Binder substitutions at the amino-terminal face of a PaREP1 family protein

A phenylalanine lying where helices meet strands marks this site on a PaREP1 family protein from Caldivirga. Aliphatic side chains surround it, and a helical surface rich in charged residues lies alongside. The binder is a helical miniprotein of 83 residues. All complexes described here are computed models, and every binding outcome is a prediction drawn from them rather than a measurement.

Target sequence: MRIHLDVNEIGEAKLIECKAELELAKIFLKSGLLRGAAVKVIQAWRAYLSYIASLNANLIRINGVRRVSESIEVDAGEFIIATMPIKLMMRVSEMLRSVDPELMELTALALLTYEYWCANSCSDSTGRVIDDELAKGIIAKLLSRIERKINSI

Starting binder sequence: MSKKLSKKEAKKFFKTVSEIVDILSDNSTSTIKFFVKEMHKEGLKEIALEVIKVLAKKAADDDDGELNPIDPEELKEVYEKYT

The two are predicted to dock like this:
Amino acid sequence: MRIHLDVNEIGEAKLIECKAELELAKIFLKSGLLRGAAVKVIQAWRAYLSYIASLNANLIRINGVRRVSESIEVDAGEFIIATMPIKLMMRVSEMLRSVDPELMELTALALLTYEYWCANSCSDSTGRVIDDELAKGIIAKLLSRIERKINSI
Amino acid sequence: MSKKLSKKEAKKFFKTVSEIVDILSDNSTSTIKFFVKEMHKEGLKEIALEVIKVLAKKAADDDDGELNPIDPEELKEVYEKYT
Repeated sequence: MRIHLDVNEIGEAKLIECKAELELAKIFLKSGLLRGAAVKVIQAWRAYLSYIASLNANLIRINGVRRVSESIEVDAGEFIIATMPIKLMMRVSEMLRSVDPELMELTALALLTYEYWCANSCSDSTGRVIDDELAKGIIAKLLSRIERKINSI
Repeated sequence: MSKKLSKKEAKKFFKTVSEIVDILSDNSTSTIKFFVKEMHKEGLKEIALEVIKVLAKKAADDDDGELNPIDPEELKEVYEKYT
């Protein structure tokens, strides 16, 4: 059985989600809760990428299906737009470089923020440790850049 | 309940629920809602409802899910919409 996701509805919802997560990121950052701020700014950026990808779905050139169970599958492009897996954010950002060349730079900041969040929690950790002061600066920069993009819509 | 699941049917049902939960567990409430809406449209309402229940419980119980954007109260509202 194949299910279909409406990428237009996804894009509308993802922009709303991005704005909400960004406000939470600001609250966590002001409170000095850096892991919480990291989580929320990552979620905001994933949602923003989903939004931009939804507007440019023709550029998401991923063929085939994603099997979500033995009997259920989704178009691979629709699945990626809706879920924006962290491991695929850079590839999607590269596919969208003609739309906004800053996406790759900001995805790199989001991935550094993810490494900070993962410090003792992720099996994929490279062993590189970003300290709290560096993480605060990266989180603040990413937050500000996402806000500028949302405000220019 | 008008139909009782066999032992094999119940195993397949909960395996399918588990697989979908695993995929959606690090996704936002908005993404979960789109999957649930489409599954319900295709006649998979029992699977969709069980997925919602498991994800809402996981989100409510999650003390380490800092990257998890799931709102368990919003999922409860979605569950009620489809019941």

In the starting model, the binder's first helix rests against target V68, S69 and F79. Its second helix runs from target K14 and E17 toward the target's amino terminus. Substitutions always refer to the binder. Each variant is built on and compared with the reference, the best design so far, which is initially the starting design.

The first variant combines E19L, M39A and E66K. Binder E19 rests on target S69, M39 grazes target I3, and E66 grazes target V39 and W117. The combination is predicted to be very harmful. No reliable complex emerges, so there are no new contacts to inspect and no single substitution can be blamed.

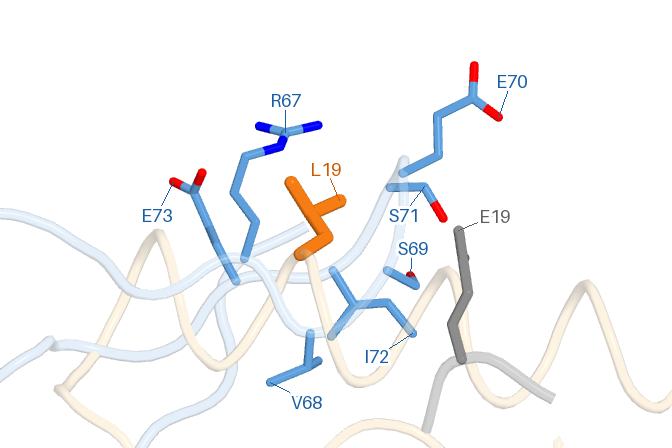
E19L overlaid on the reference pose near target V68, S69 and E70, with the old side chain gray, the new one orange and target residues blue. These views use one predicted model apiece and draw its polar contacts as dashes; only those that persist from model to model count as bonds in the text.

D26V, E38D and E42R are tested together. The backbone of binder D26 hydrogen bonds to target R46, while in the second helix E38 lies against target I3 and H4, and E42 against target M1 and I3. This variant is expected to be a much weaker binder. Its placement is again uncertain. Shortening one side chain and reversing the charge of another beside the target's first strand may contribute, as may the loop valine.

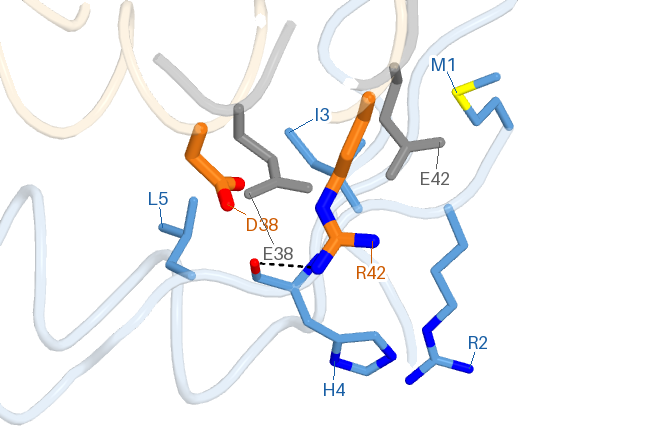
E38D and E42R beside target M1, I3 and H4.

Another variant carries N27G, E38F and E66R. Loop residue N27 leans on target T83, E38 on target I3 and H4, and E66 only lightly on target V39 and W117. It comes out far behind in the prediction, with no dependable binding mode. Glycine could loosen the loop and phenylalanine could crowd the strand, but neither idea is tested separately.

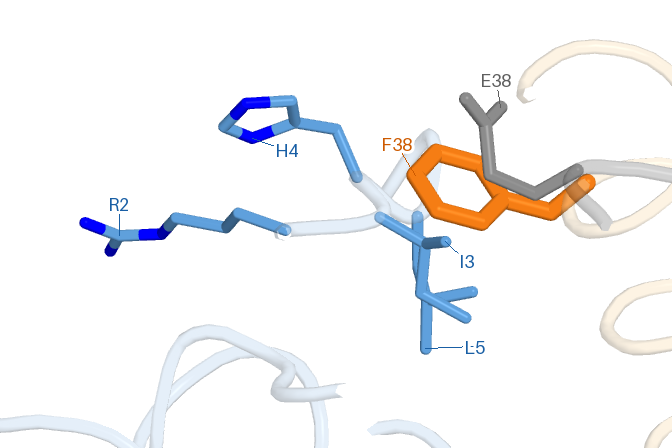
E38F overlaid on the reference pose near target I3, H4 and L5.

N27Q, M39L and P69R change a residue resting on target T83 and two that just reach target I3 and Q43, respectively. The modelled interaction gets stronger, and this variant becomes the reference. Binder Q27 adds a hydrogen bond to the backbone of target T83, and L39 fits against target I3 and I72. Binder R69 forms a salt bridge with target E17 and a hydrogen bond with target Q43, although it also approaches the positively charged target K14 and R46. Any of the three could supply the gain.

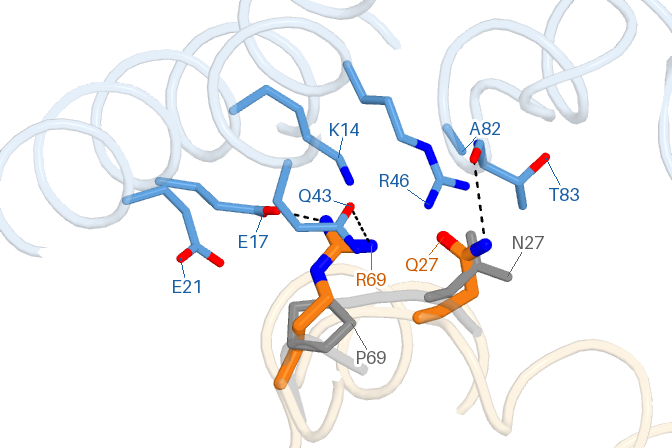
P69R and N27Q with target K14, E17, Q43, R46 and T83.

Next come K15M, E19H and K37L. In the first helix, K15 brushes target E70 and E19 rests on target S69; in the second, K37 pairs with target E9. The set is predicted to be very harmful. Binder M15 and L37 hold no lasting contact, H19 only skims target V68 and S69, and R69 loses its salt bridge. Removing two lysines near target glutamates plausibly costs electrostatic attraction, though the histidine may share responsibility.

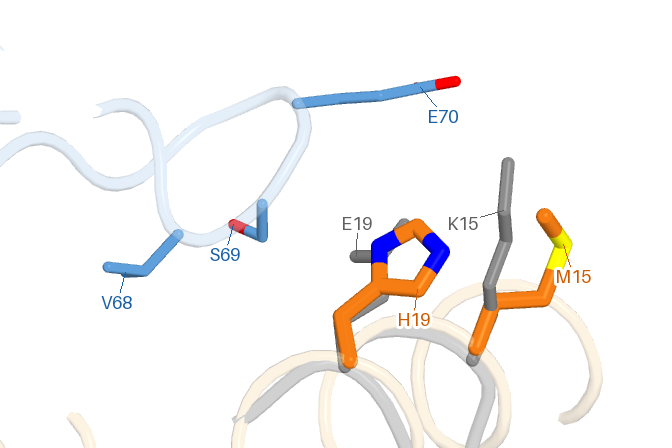
E19H and K15M near target V68, S69 and E70.

D26E, F35L and L44E alter a marginal contact with target R46 and two hydrophobic ones: binder F35 lies on target L5, F79 and T83, and L44 on target M1 and I72. The result is expected to be a weaker binder. Of these target partners, L35 keeps only L5, E44 keeps only M1, and E26 has none. A smaller residue at 35 and a charged one at 44 probably leave nonpolar target surface poorly covered.

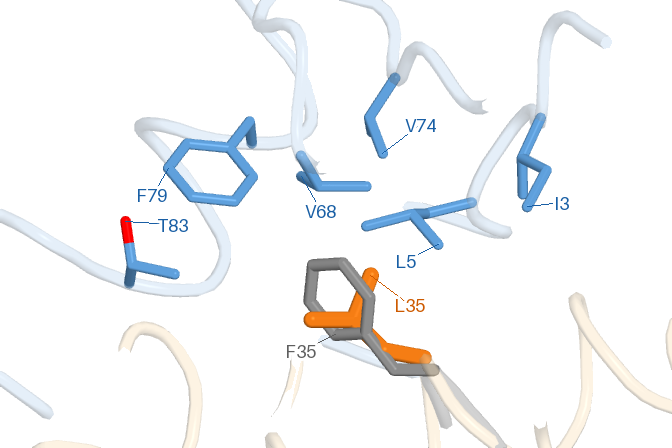
F35L among target L5, V74, F79 and T83.

R69T alone replaces the loop arginine that pairs with target E17, hydrogen bonds to target Q43 and sits near target K14 and R46. It is predicted to be harmless, with no clear gain, and the reference stays. Threonine simply rests on target Q43. The salt bridge thus appears dispensable, perhaps because repulsion from the nearby positive charges offsets it.

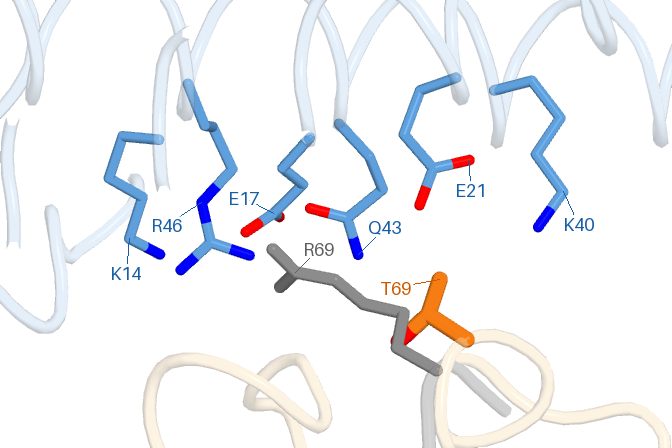
R69T near target K14, E17, Q43 and R46.

F34A, E38L and D64Q are introduced together. Binder F34 covers target E9, I10 and A13, E38 meets target I3 and H4, and D64 has no regular partner. The modelled interaction gets weaker. Binder A34 reaches only target I10, L38 adds target L5, and Q64 remains free, while L39 slips off target I3 and I72. Alanine may be too small to fill the space at 34, although its effect is not isolated.

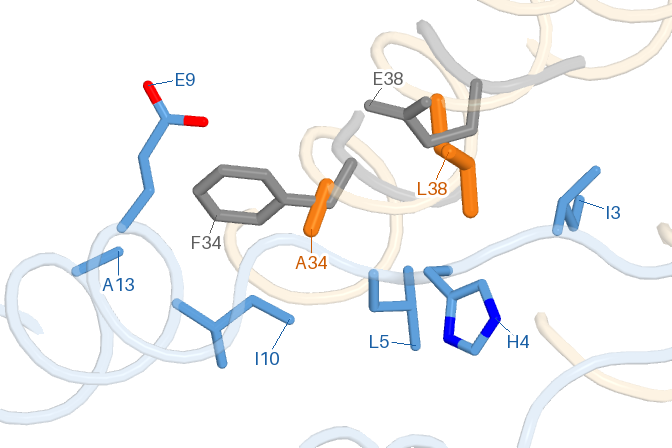
E38L and F34A with target I3, H4, L5, E9, I10 and A13.

S28P, L39A and D64E replace a serine hydrogen bonded to target E17, a leucine against target I3 and I72, and the unengaged aspartate. This variant comes out far behind in the prediction. Binder P28 and A39 barely reach target E17 and I3, respectively, E64 finds no partner, and L67 leaves target V39 and W117. Proline has neither a hydroxyl nor a backbone NH to offer the glutamate, and alanine removes nonpolar bulk; either could account for the loss.

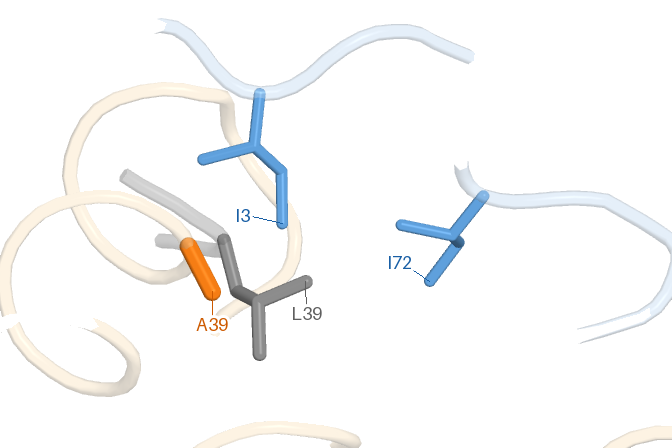
L39A beside target I3 and I72.

I20E changes only a first-helix isoleucine that lies against target V68. The substitution is predicted to be very harmful, and the binder no longer adopts a reliable position. A carboxylate here would probably be shielded from water without a compensating charge, and it might also disturb the packing of the binder's own helices.

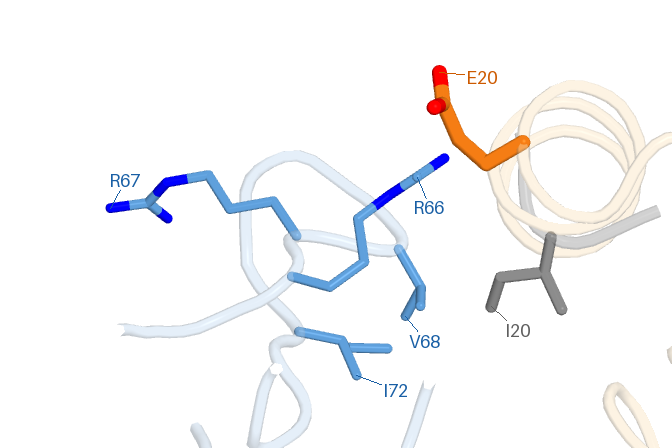
I20E overlaid on the reference pose near target R66, R67, V68 and I72.

R69E reverses the charge of the residue that contacts target E17 and Q43 near target K14 and R46. The modelled interaction stays about as strong, and arginine is retained. Binder E69 keeps the hydrogen bond to target Q43 but now faces a like charge in target E17. With positive, neutral and negative side chains performing similarly, this mixed-charge patch seems to have little preference.

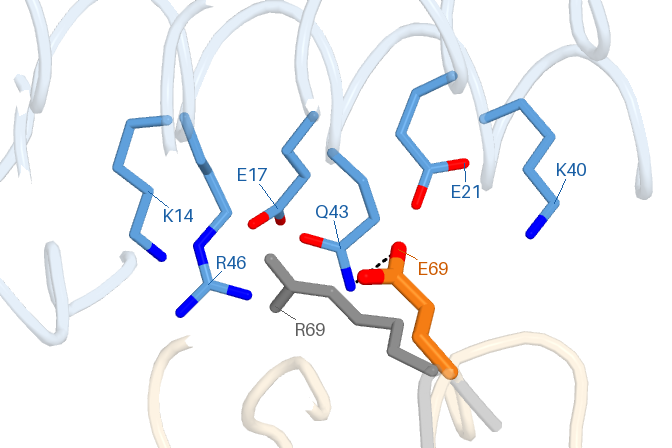
R69E near target K14, E17, Q43 and R46.

T16Y, F35Q and I47F involve all three of the binder's first helices. Binder T16 rests on target S69, F35 on target L5, F79 and T83, and I47 just reaches target I72. The variant is expected to be a much weaker binder and yields no trustworthy complex. A polar amide would suit the nonpolar surroundings of position 35 poorly, but the two added aromatic rings could also cause crowding.

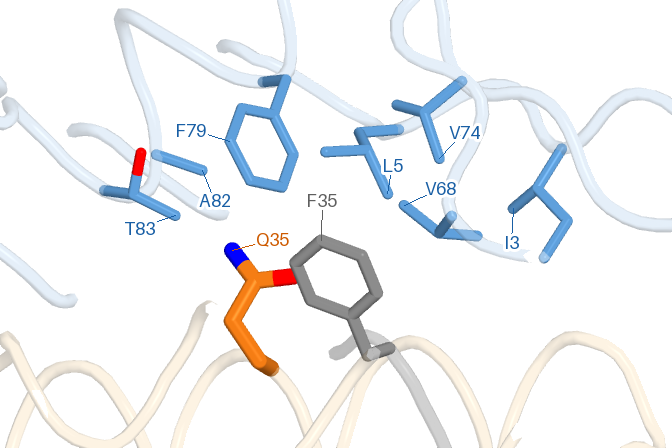
F35Q among target L5, V74, F79 and T83.

E38Q on its own converts the carboxylate beside target I3 and H4 into an amide. It is predicted to be helpful and is carried into the reference. Binder Q38 shifts onto target L5 and hydrogen bonds to target E9 and the backbone of target D6, while binder K41 gains a salt bridge with target E9. Glutamine probably suits this acidic neighbourhood because it keeps glutamate's reach, drops its charge and can donate hydrogen bonds.

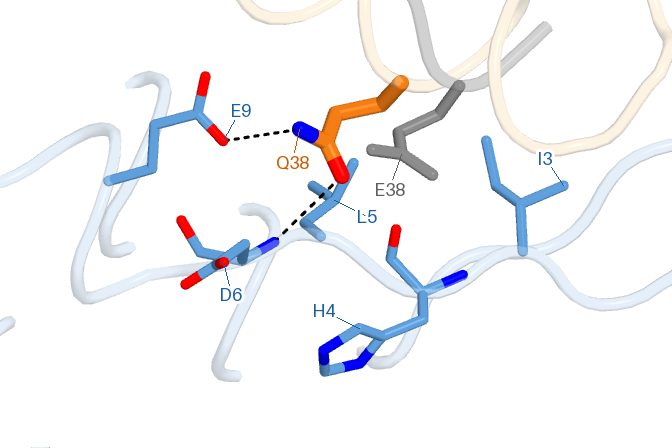
E38Q with target I3, H4, L5, D6 and E9.

F34I, D61A and E66P follow. Binder F34 now touches target L5, D6, E9, I10 and A82, whereas D61 and E66 have no lasting partners. The variant comes out ahead in the prediction and becomes the reference. Binder I34 contacts just target L5 and I10, and A61 remains free. Binder P66 rests on target F28, with a backbone hydrogen bond to target K40. Binder S28 and T31 gain hydrogen bonds to target K14 and the target A82 backbone, respectively, while the bonds from Q38 to target D6 and K41 to target E9 disappear. A better-seated helix, a stiffer loop or reduced negative charge could each be responsible.

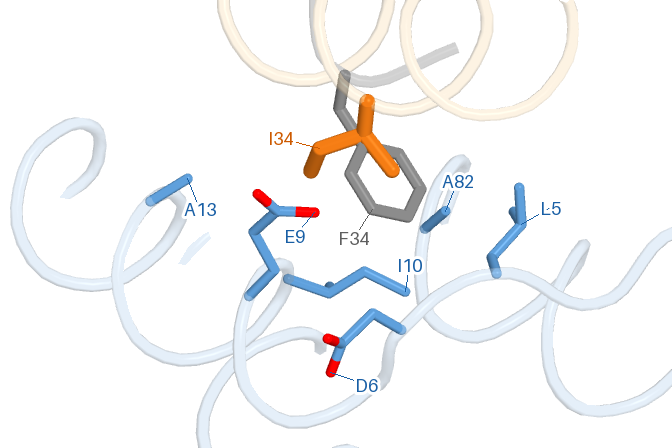
F34I with target L5, E9, I10, A13 and A82.

T31A, L39F and R69M are then combined. Binder T31 hydrogen bonds to target K14 and the target A82 backbone, L39 now only grazes target I3 and I72, and R69 contacts target E17 and Q43. The modelled interaction gets weaker. Binder A31 loses both hydrogen bonds, S28 loses its bond to target K14, F39 rests on target I3, and M69 on target Q43. Since position 69 has tolerated other changes, the missing threonine hydroxyl or the larger residue at 39 is the likelier cause.

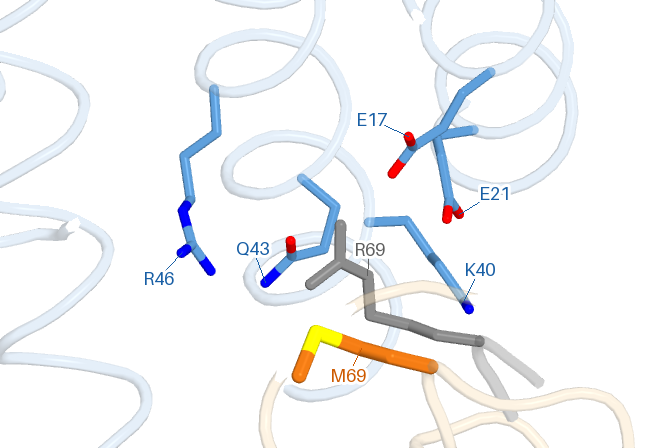
R69M near target E17, K40, Q43 and R46.

K12E, V17A and E19Q all fall in the first helix, where of the three only E19 touches the target, at S69. Together they are predicted to be harmless but bring no advantage, so they are not kept. Binder Q19 adds a hydrogen bond to the backbone of target E70. Binder E12 and A17 stay clear of the target, which may explain their acceptance.

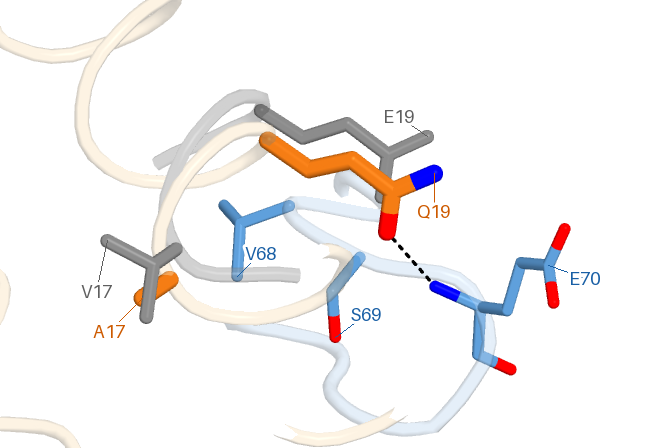
E19Q and V17A near target V68, S69 and E70.

E19Q is also tested alone at this contact with target S69. It comes out level with the reference in the prediction and is not adopted. The bond to the target E70 backbone reappears, and binder K15 settles against that glutamate. A hydrogen bond at the edge of an interface may do little more than replace one to water.

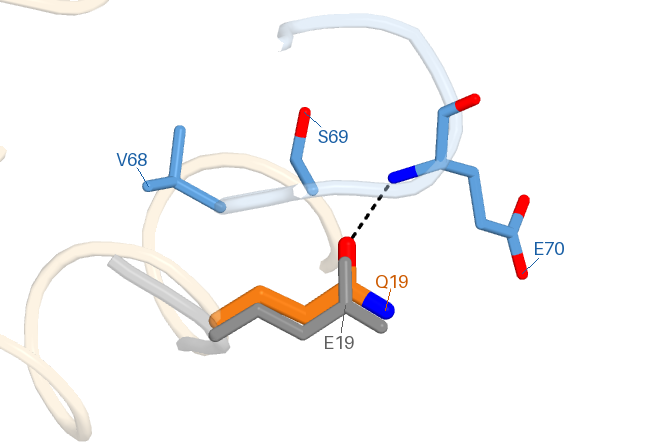
E19Q beside target V68, S69 and E70.

I23A shortens a first-helix residue that spans target V68 and F79. This variant is expected to be a weaker binder. Alanine still meets the valine but cannot reach the phenylalanine, suggesting that hydrophobic coverage of target F79 contributes to the predicted binding.

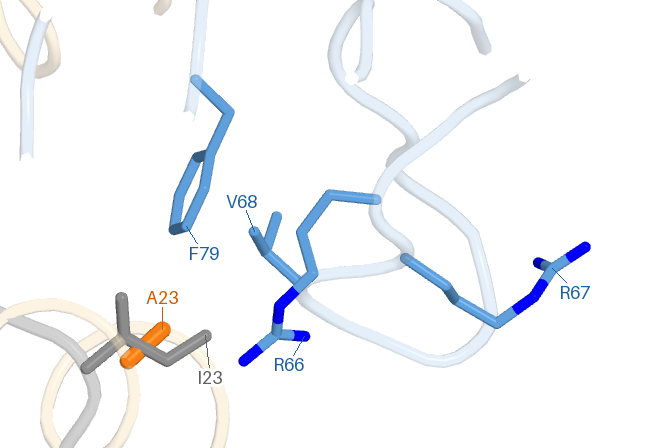
I23A with target V68 and F79.

I34Y places a phenol where isoleucine fits against target L5 and I10. It is predicted to be very harmful. Tyrosine actually touches more of the target, adding D6 and E9 and a hydrogen bond to the D6 backbone. However, binder S28 and T31 lose their bonds to target K14 and A82, respectively, and Q38 leaves target I3. Those contacts were also absent in the preceding reference, which had phenylalanine here, so a ring may displace the helix, with the hydroxyl possibly adding to the mismatch.

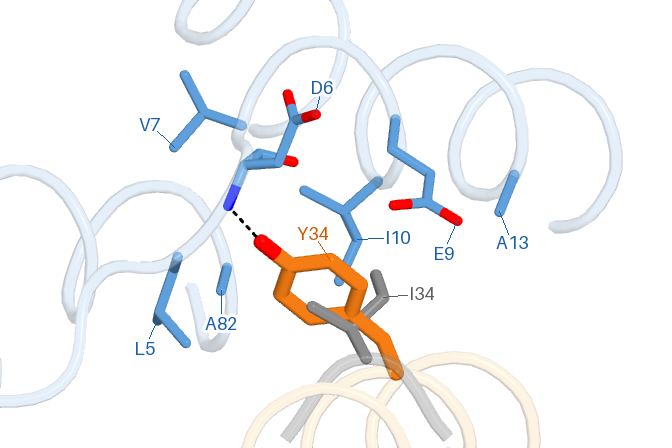
I34Y with target L5, D6, E9, I10 and A82.

The best design overall carries N27Q, F34I, E38Q, M39L, D61A, E66P and P69R. It is expected to be a much stronger binder than the starting design, and its interface is modelled with confidence.

Final binder sequence: MSKKLSKKEAKKFFKTVSEIVDILSDQSTSTIKIFVKQLHKEGLKEIALEVIKVLAKKAAADDDGPLNRIDPEELKEVYEKYT

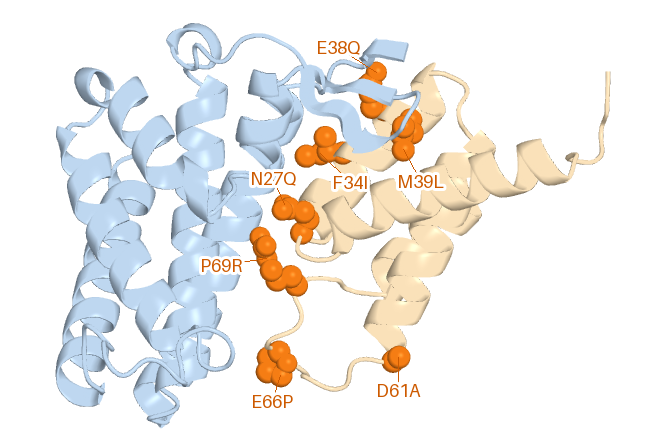
The final complex, with the target pale blue, the binder pale orange and side chains that differ from the start as orange spheres.

The predictions favor hydrophobic coverage of target V68, F79, L5 and I10. Single substitutions support isoleucine at binder positions 20, 23 and 34, and argue against a negative charge at 20, truncation at 23 and tyrosine at 34. Combined substitutions suggest, less firmly, keeping phenylalanine at 35 and leucine at 39 and 44, the leucines facing target M1, I3 and I72.

Around this core, the predictions favor glutamine over glutamate at binder position 38, beside the target's amino-terminal backbone. Supported only as parts of combinations are the hydroxyls of binder S28 and T31 toward target K14, E17 and A82, Q27 toward target T83, K37 toward target E9, and P66 against target F28. Binder position 69 accepts varied charges, and position 19 takes glutamate or glutamine equally well. Extra contacts alone do not ensure stronger predicted binding, and are best avoided when they come at the expense of the neighbouring hydrogen bonds.